# Mutational analysis of a nanobody against a Propionibacteriales antibiotic biosynthesis monooxygenase

Target, the monooxygenase (possibly a single domain of it): MEGHGIVLFVSFTARPGRAQDLQEELLALSEASLREPGCHAYLVHADLEDESRVWLYEHWASEEALHEHDQTAHVAAFVAKLPKLTEAGFDRWETALVRPD

Starting nanobody: EVQLQASGGGFVQPGGSLRLSCAASGYTGSIFLMGWFRQAPGKEREFVSAISTRGGPATYYADSVKGRFTISRDNSKNTVYLQMNSLRAEDTATYYCAPLGGWFSSSSTERYDYWGQGTQVTVSS

Structure prediction before any mutation:
């Protein structure tokens, strides 16, 4: 698999009563992240069964692009808010696309 | 699972310095963001600082500690450090380390049991 970059699936569990706040902060983070040159996708998904769960789908051009993203002010601002929004931070899975044929 | 041990607390005068350590053991390979938190009596736990464990380090700080605290890591020892300078009375708290991100099995509010005992920092004349 060459040249496809890195896809992240991320799961957050919001503190009680904070799911909408978490979604709003993730949407702001998404808007800023989509302006980064190496960002192909940054999508916020609400879990259909567990209202406290919010999913994030990210697609980065490369490990370097992801590393540059981690250095941004908008990521730093979001990380500082995590303890108020979630009980245990987040889970993240790094993946690569498996292509048909 | 993962066990985290915070240490290095103590008594210091205002303006003094301390260095905290957070040693990780057990299954640590999936942890990519480690954090320091603190809790004073009668207050909620609050975020202090975080560092990525992979790649070139990304560091994060609460506004109240920026410029005074520095987070760092030694991946060969699975240890994260918090250098606390210019300490003030309001920094008095029990300090805890915990993972903020990584690959995990699903869990509820007790994931990792990461809050442990913490280490006490007391800044007083």
């Amino acid at each position: 698999m060459e040249g496809h970059g890195i896809v992240l699936f991320v799961s957050f569990t919001a503190r009680p009563g904070r799911a909408q706040d978490l979604q709003e902060e993730l949407l702001a983070l998404s808007e800023a992240s989509l302006r980064e040159p190496g960002c192909h996708a940054y999508l916020v998904h609400a879990d259909l069964e567990d209202e406290s769960r919010v999913w994030l789908y990210e697609h980065w051009a490369s490990e370097e692009a992801l590393h540059e993203h981690d250095q941004t002010a908008h990521v730093a601002a979001f990380v500082a808010k995590l303890p108020k929004l979630t009980e245990a931070g987040f889970d993240r899975w790094e993946t690569a696309l498996v292509r048909p044929d | 699972e993962v066990q985290l041990q915070a240490s290095g607390g103590g008594f210091v005068q205002p303006g003094g310095s301390l260095r905290l350590s957070c040693a990780a053991s057990g299954y640590t390979g999936s942890i990519f963001l480690m954090g320091w938190f603190r809790q004073a009596p009668g207050k909620e736990r609050e975020f202090v600082s975080a560092i990525s464990t992979r790649g070139g380090p990304a560091t994060y700080y609460a506004d109240s500690v920026k410029g005074r605290f520095t987070i760092s890591r030694d991946n060969s020892k699975n240890t994260v450090y918090l250098q606390m300078n210019s300490l003030r009375a309001e920094d008095t708290a029990t300090y805890y380390c915990a993972p903020l991100g990584g690959w995990f099995s699903s869990s509820s509010t007790e994931r990792y049991d990461y809050w442990g005992q913490g280490t006490q920092v007391t800044v007083s004349s």

The site on the target spans a helical stretch from about E63 to K84, a loop from T86 to G89, and a strand from F90 to E94. The nanobody's CDR3 runs along the strand, R54 in its CDR2 forms a salt bridge with target E94, and its framework aromatics F37, F47 and Y60 cover the helical face. Numbering is sequential along each chain and follows no antibody scheme.

All structures and effects described here are predictions from a structural model, plausible but untested by experiment. Each variant is compared with the parent, the best design up to that point.

## 1. P to M at position 99

Binder P99, at the base of CDR3, has no stable contact with the target. Methionine here lowers predicted affinity, and the model finds no reliable binding arrangement. Contacts do not explain the loss, though proline's rigidity may help set the course of the loop.

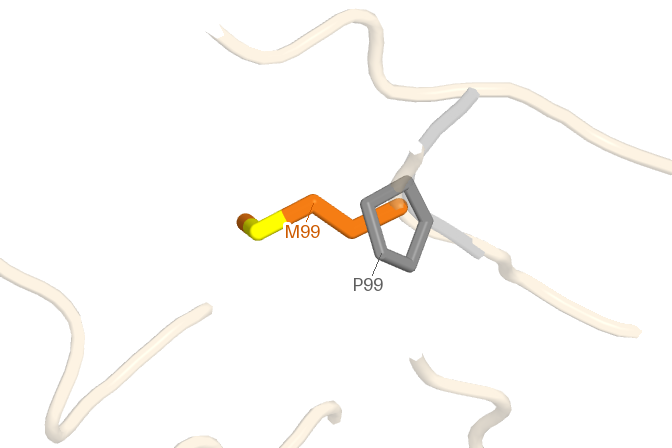
P to M at position 99, overlaid on the parent's pose, with no target residue near enough to draw; close-ups show the old side chain in gray, the new in orange and target residues in blue. Only one of the repeated predictions is pictured each time, with dashes for its possible hydrogen bonds; the text goes by what most predictions agree on, which may be fewer bonds.

## 2. L to Q at position 33

Binder L33, in CDR1, rests against target F90. Computed affinity goes down with glutamine, and the complex becomes uncertain. A polar amide is probably a poor substitute for leucine beside an aromatic ring.

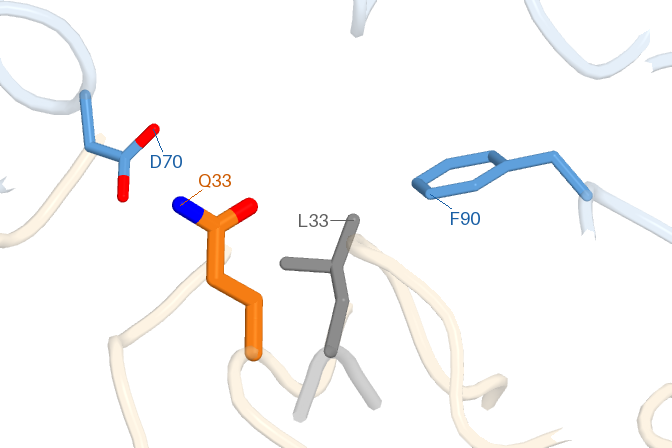
L to Q at position 33, with target D70 and F90.

## 3. Y to S at position 114

Binder Y114, in CDR3, makes no persistent target contact in this parent. The serine-containing sequence is predicted to bind about as tightly, and the parent is kept. Serine makes no lasting contact either, so little seems to be at stake in this pose.

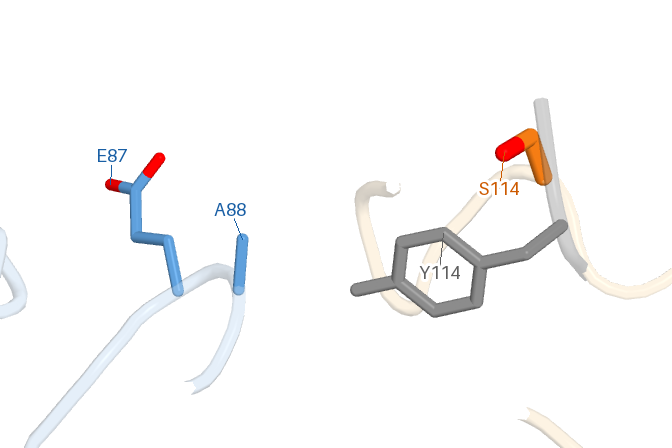
Y to S at position 114, with target E87 and A88.

## 4. A to Y at position 58

Binder A58, in CDR2, sits against target D70. Introducing tyrosine reduces modelled affinity and leaves no trustworthy pose. A position this close to the helix may lack room for a large ring.

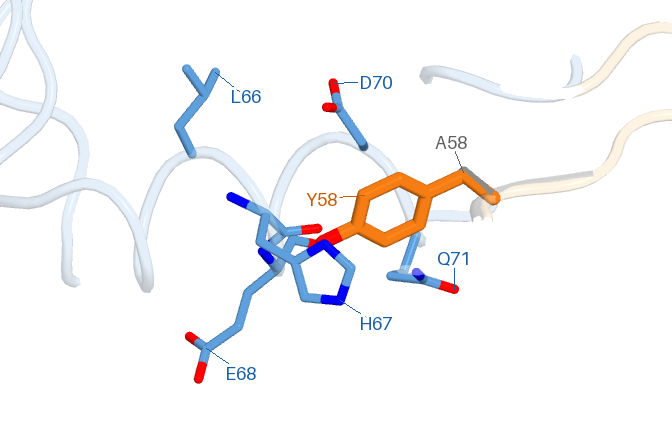
A to Y at position 58, overlaid on the parent's pose, with target L66, H67, E68, D70 and Q71.

## 5. R to H at position 111

Binder R111, in CDR3, only grazes target A88. Predicted affinity stays level with histidine, so the mutation is not adopted. The ring lies more fully against A88, but this small contact apparently adds little.

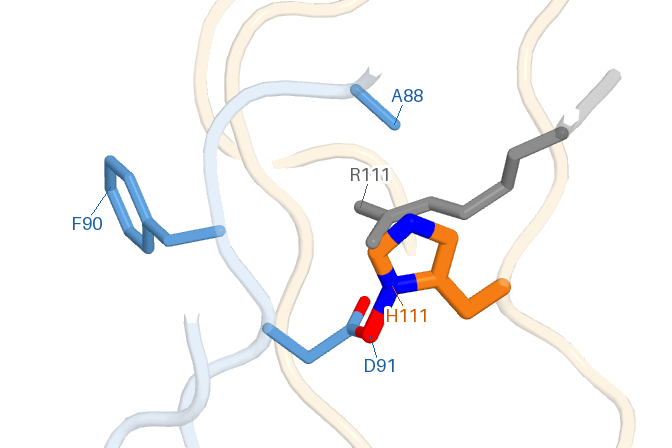
R to H at position 111, with the parent overlaid on the variant's pose and target A88, F90 and D91 drawn.

## 6. A to F at position 50

Binder A50, in CDR2, just reaches target V79. The sequence with phenylalanine is expected to bind more loosely. The model cannot place it with confidence, so there are no contacts to explain why a hydrophobic ring fails beside valine.

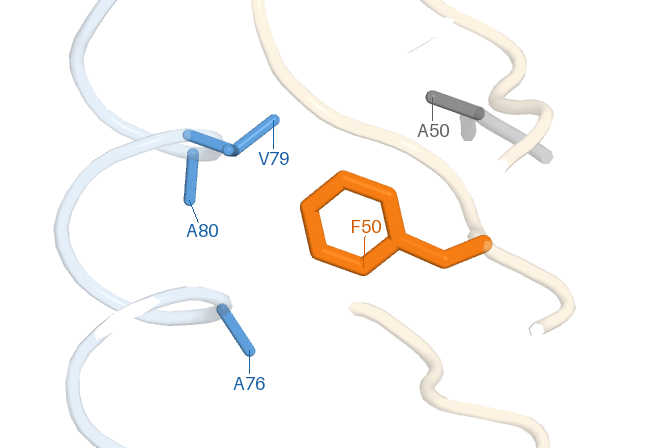
A to F at position 50, with target A76, V79 and A80.

## 7. F to Y at position 104

Binder F104, in CDR3, lies against target D91. Tyrosine leaves predicted affinity essentially unchanged, and the parent stands. Contact with D91 becomes marginal, and the added hydroxyl finds no evident partner.

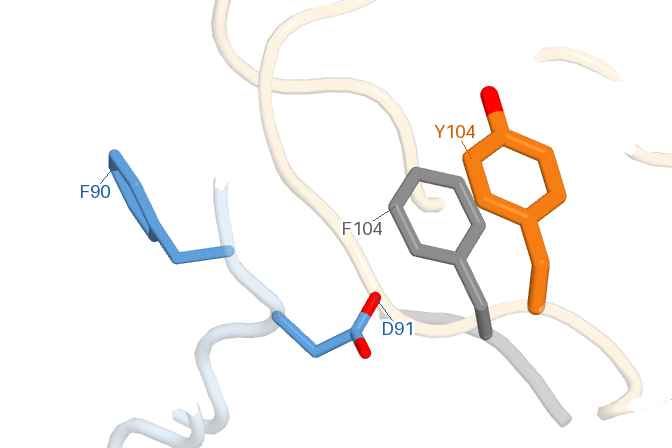
F to Y at position 104, with target F90 and D91.

## 8. F to Y at position 32

Binder F32, in CDR1, leans on target R92. Computed affinity goes up with tyrosine, and this variant becomes the parent. The ring keeps its contact with R92 and gains a hydrogen bond to target D70. The likely benefit is that the hydroxyl offers a donor to the acidic residue without disturbing the existing fit.

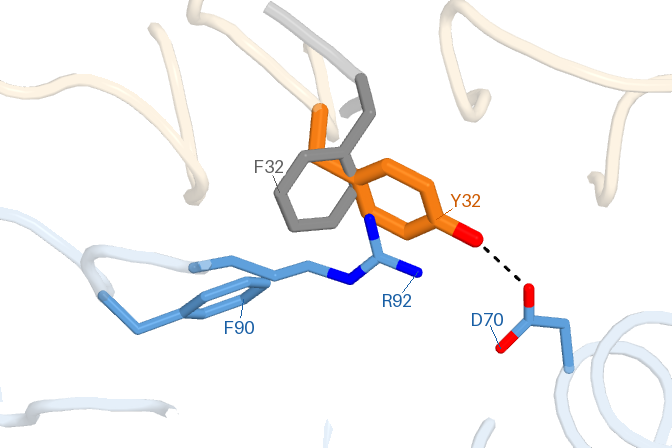
F to Y at position 32, with target D70, F90 and R92.

## 9. Y to F at position 112

Binder Y112, in CDR3, covers target P83, E87, A88 and G89 and hydrogen-bonds to the G89 backbone. The phenylalanine sequence is predicted to bind with much the same strength and is not carried forward. Only the E87 contact survives, and a hydrogen bond from the backbone of binder G56 to target H67 also disappears. These contacts, including the hydroxyl's bond, seem to contribute little overall.

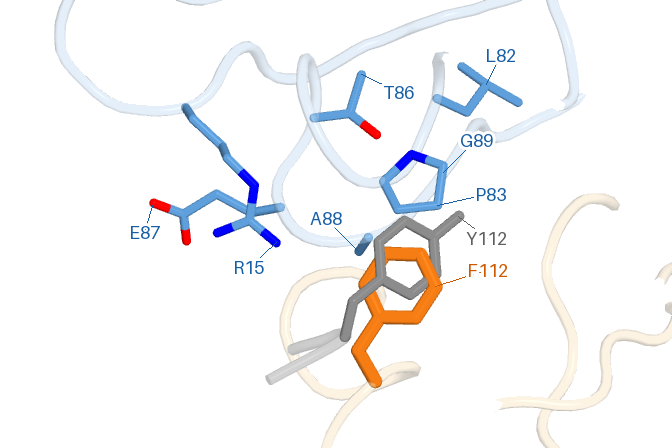
Y to F at position 112, with target R15, L82, P83 and the T86 to G89 loop.

## 10. Y to W at position 32

Binder Y32 bridges target D70 and R92. Tryptophan in its place lowers predicted affinity. The indole touches D70, F90 and R92 but makes no hydrogen bond to D70, while binder L33 loses its contact with target F90 and binder L100 its backbone bond to that residue. The larger ring probably crowds its neighbours away from the strand.

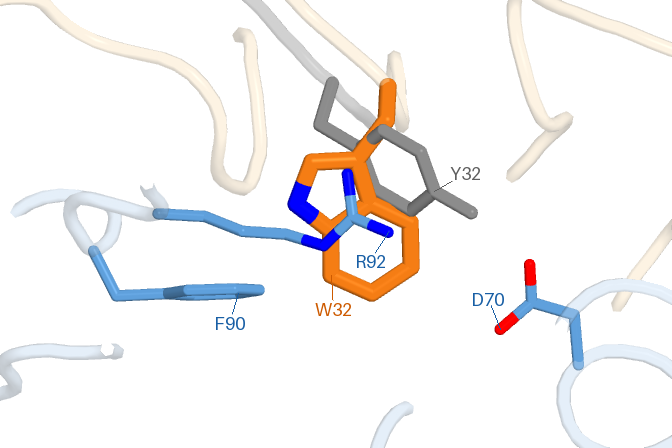
Y to W at position 32, with target D70, F90 and R92.

## 11. A to Y at position 50

Binder A50 has only its faint contact with target V79. Modelled affinity rises with tyrosine, giving a new parent. Y50 lies against target A76 and V79 and hydrogen-bonds to the D70 backbone. Binder Y60 gives up that same bond, along with target V75 and V79, and moves onto Q71, T72 and A73.

The two rings now appear to share the helical face. The contrast with phenylalanine suggests that the hydroxyl anchors the ring, although that variant was made before Y32 was present.

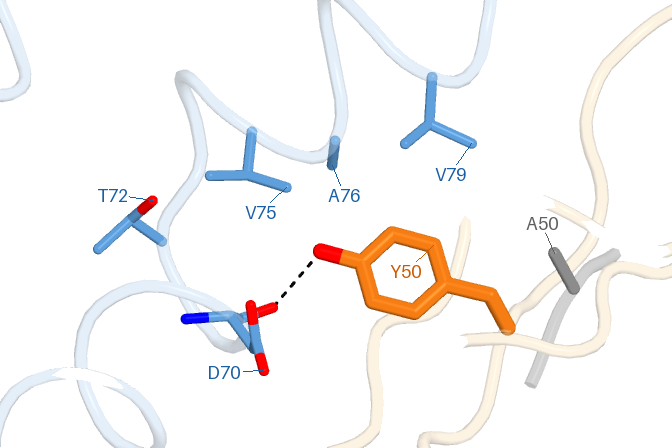
A to Y at position 50, with target D70, T72, V75, A76 and V79.

## 12. A to N at position 58

Binder A58 now touches both D70 and Q71 of the target. The asparagine sequence is predicted to bind far more loosely. N58 hydrogen-bonds to Q71 but leaves D70, and bonds from binder G56 to target H67 and from binder Y114 to target T86 are lost. Together with the tyrosine result, this suggests that a small side chain lets CDR2 sit close to the helix.

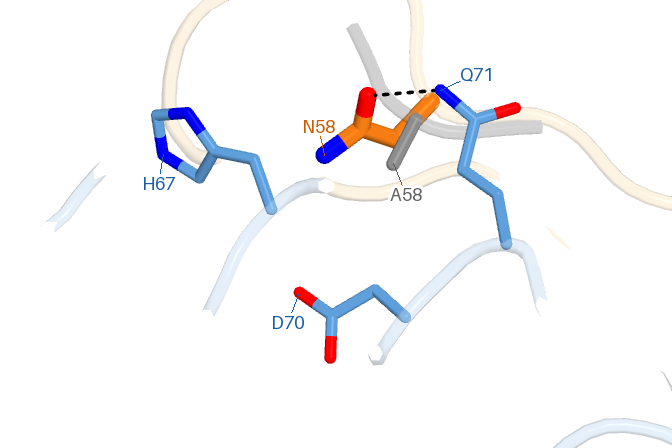
A to N at position 58, with target H67, D70 and Q71.

## 13. L to T at position 100

In this parent, binder L100 of CDR3 lightly brushes target V79, L82 and F90. Threonine sharply reduces predicted affinity, and no dependable pose remains. Leucine may fill this hydrophobic space, or support the loop, in a way that a shorter, more polar residue cannot.

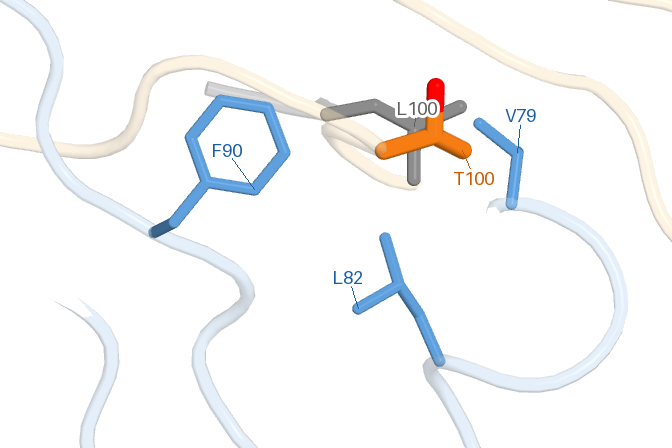
L to T at position 100, with target V79, L82 and F90.

## 14. G to F at position 102

Binder G102, in CDR3, forms a backbone hydrogen bond with the backbone of target F90. Computed affinity increases with phenylalanine, and the mutation is retained. F102 rests on target G89 and pairs with the backbones of both F90 and R92.

Nearby, binder L100 and F104 gain backbone bonds to target F90 and R92 respectively, and binder W103 meets R92, although binder Y32 sits less closely against D70. Replacing flexible glycine probably favors an extended CDR3 that pairs with the strand as in a β-sheet.

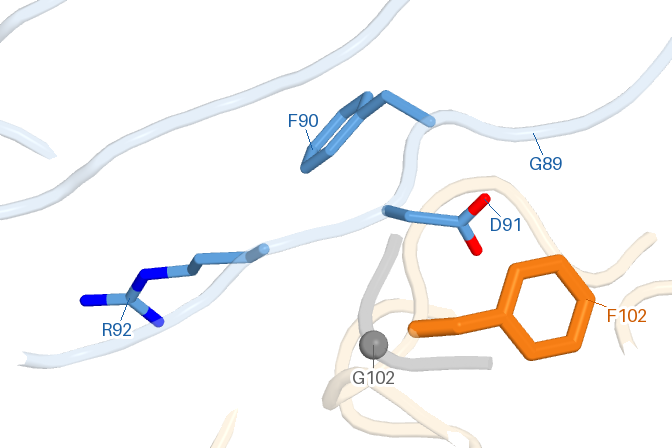
G to F at position 102, with target G89, F90, D91 and R92.

## 15. Y to A at position 50

Binder Y50 bonds to the target's D70 backbone and covers A76 and V79. The sequence with alanine restored is expected to bind much more weakly. The pose shifts, A50 scarcely reaches V79, and binder Y60 returns to the D70 backbone and V75. Binder A58 and Y60 both lose target Q71, and binder F37 loses target A80. Y50 thus seems to position the whole nanobody, even with the CDR3 mutation in place.

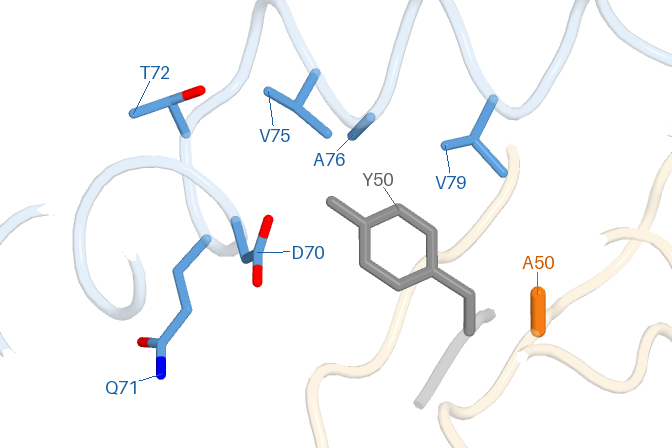
Y to A at position 50, with target D70, Q71, T72, V75, A76 and V79.

## 16. Y to N at position 112

Binder Y112 now contacts just A88 of the target. Asparagine causes a large fall in predicted affinity, and the model settles on no convincing complex. One contact hardly explains this. Since phenylalanine was tolerated in an earlier parent, the ring itself may support the shape of CDR3.

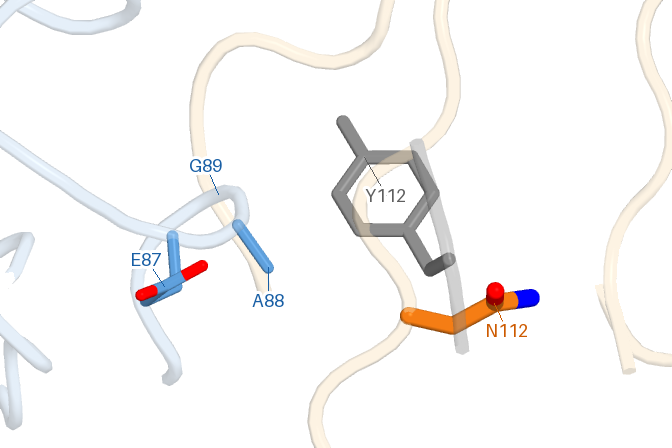
Y to N at position 112, overlaid on the parent's pose, with target E87, A88 and G89.

## 17. L to Y at position 33

Binder L33 lies against target F90. Modelled affinity drops steeply with tyrosine, and the binding mode is unresolved. Given the glutamine result, this position probably needs a nonpolar side chain of moderate size.

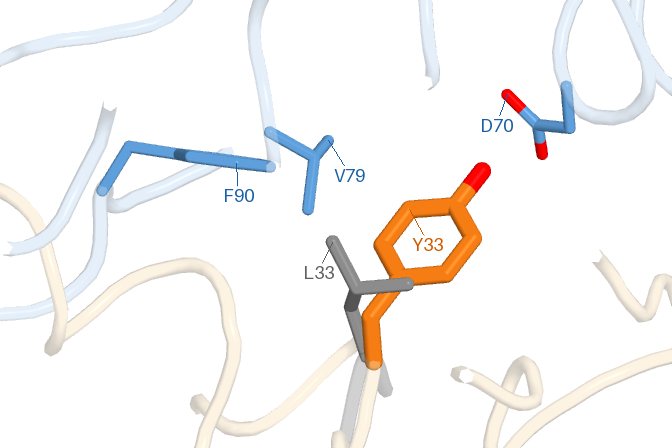
L to Y at position 33, overlaid on the parent's pose, with target D70, V79 and F90.

## 18. S to T at position 52

Binder S52, in CDR2, hydrogen-bonds to target D70. The threonine sequence is predicted to bind more tightly and replaces the parent. T52 nestles against D70 without that bond, and binder Y112 loses its contact with target A88. The contacts do not readily explain the gain; the extra methyl group may improve the fit or stiffen CDR2.

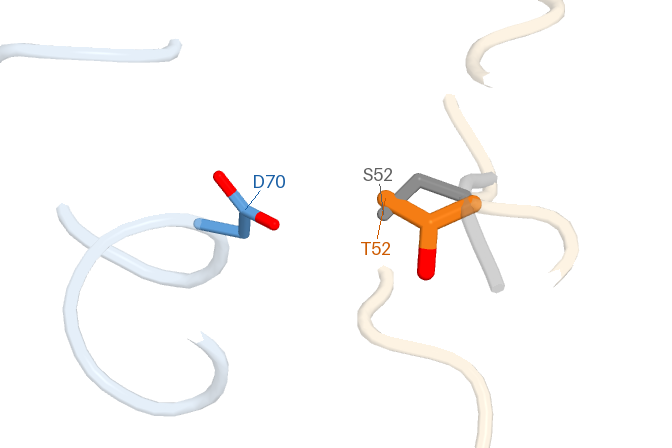
S to T at position 52, with target D70.

## The resulting design

The best design is the variant with T at position 52, which also carries Y32, Y50 and F102. It is predicted to bind far better than the starting nanobody, and its interface is modelled with confidence.

Final nanobody: EVQLQASGGGFVQPGGSLRLSCAASGYTGSIYLMGWFRQAPGKEREFVSYITTRGGPATYYADSVKGRFTISRDNSKNTVYLQMNSLRAEDTATYYCAPLGFWFSSSSTERYDYWGQGTQVTVSS

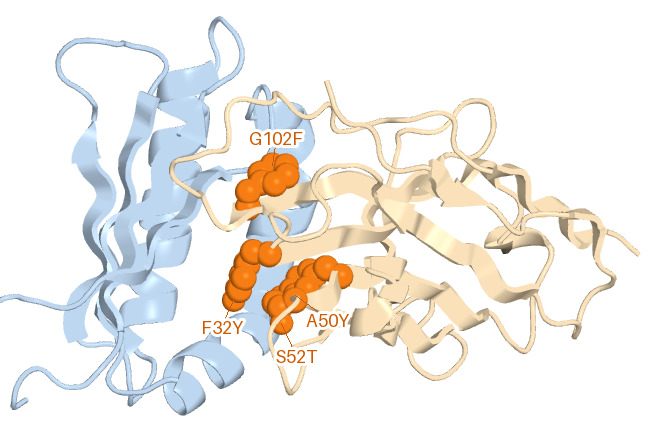
The final complex, with the target in pale blue, the binder in pale orange and side chains that differ from the start as orange spheres.

## What the target asks of a binder

The predictions favor a binder that holds the helical face and the strand together. Target D70 is the hub, accepting hydrogen bonds from binder tyrosines at 32 and 50, with threonine at 52 and alanine at 58 close against it. At the strand, the model prefers backbone pairing of binder 100, 102 and 104 with target F90 and R92, helped by phenylalanine at 102. Leucines at 33 and 100 suit the hydrophobic patch around target V79 and F90. Proline at 99 and an aromatic ring at 112 are worth keeping, probably for loop shape.

Other contacts are present in the final model, but their contribution is untested. Binder R54 forms salt bridges with target E63 and E94, despite lying near the like-charged R92, and binder E44 pairs with target K84. Framework aromatics cover target Q71 to P83. Binder Y114, replaceable in the starting design, now covers the target's T86 to G89 loop and may no longer be dispensable.

The predictions argue against tryptophan at 32, glutamine or tyrosine at 33, alanine or phenylalanine at 50, enlargement at 58, and smaller polar residues at 100 or 112. An added hydrogen bond is favored when it preserves the surrounding fit, as with tyrosine at 32, but not when it comes at the expense of that fit, as with asparagine at 58.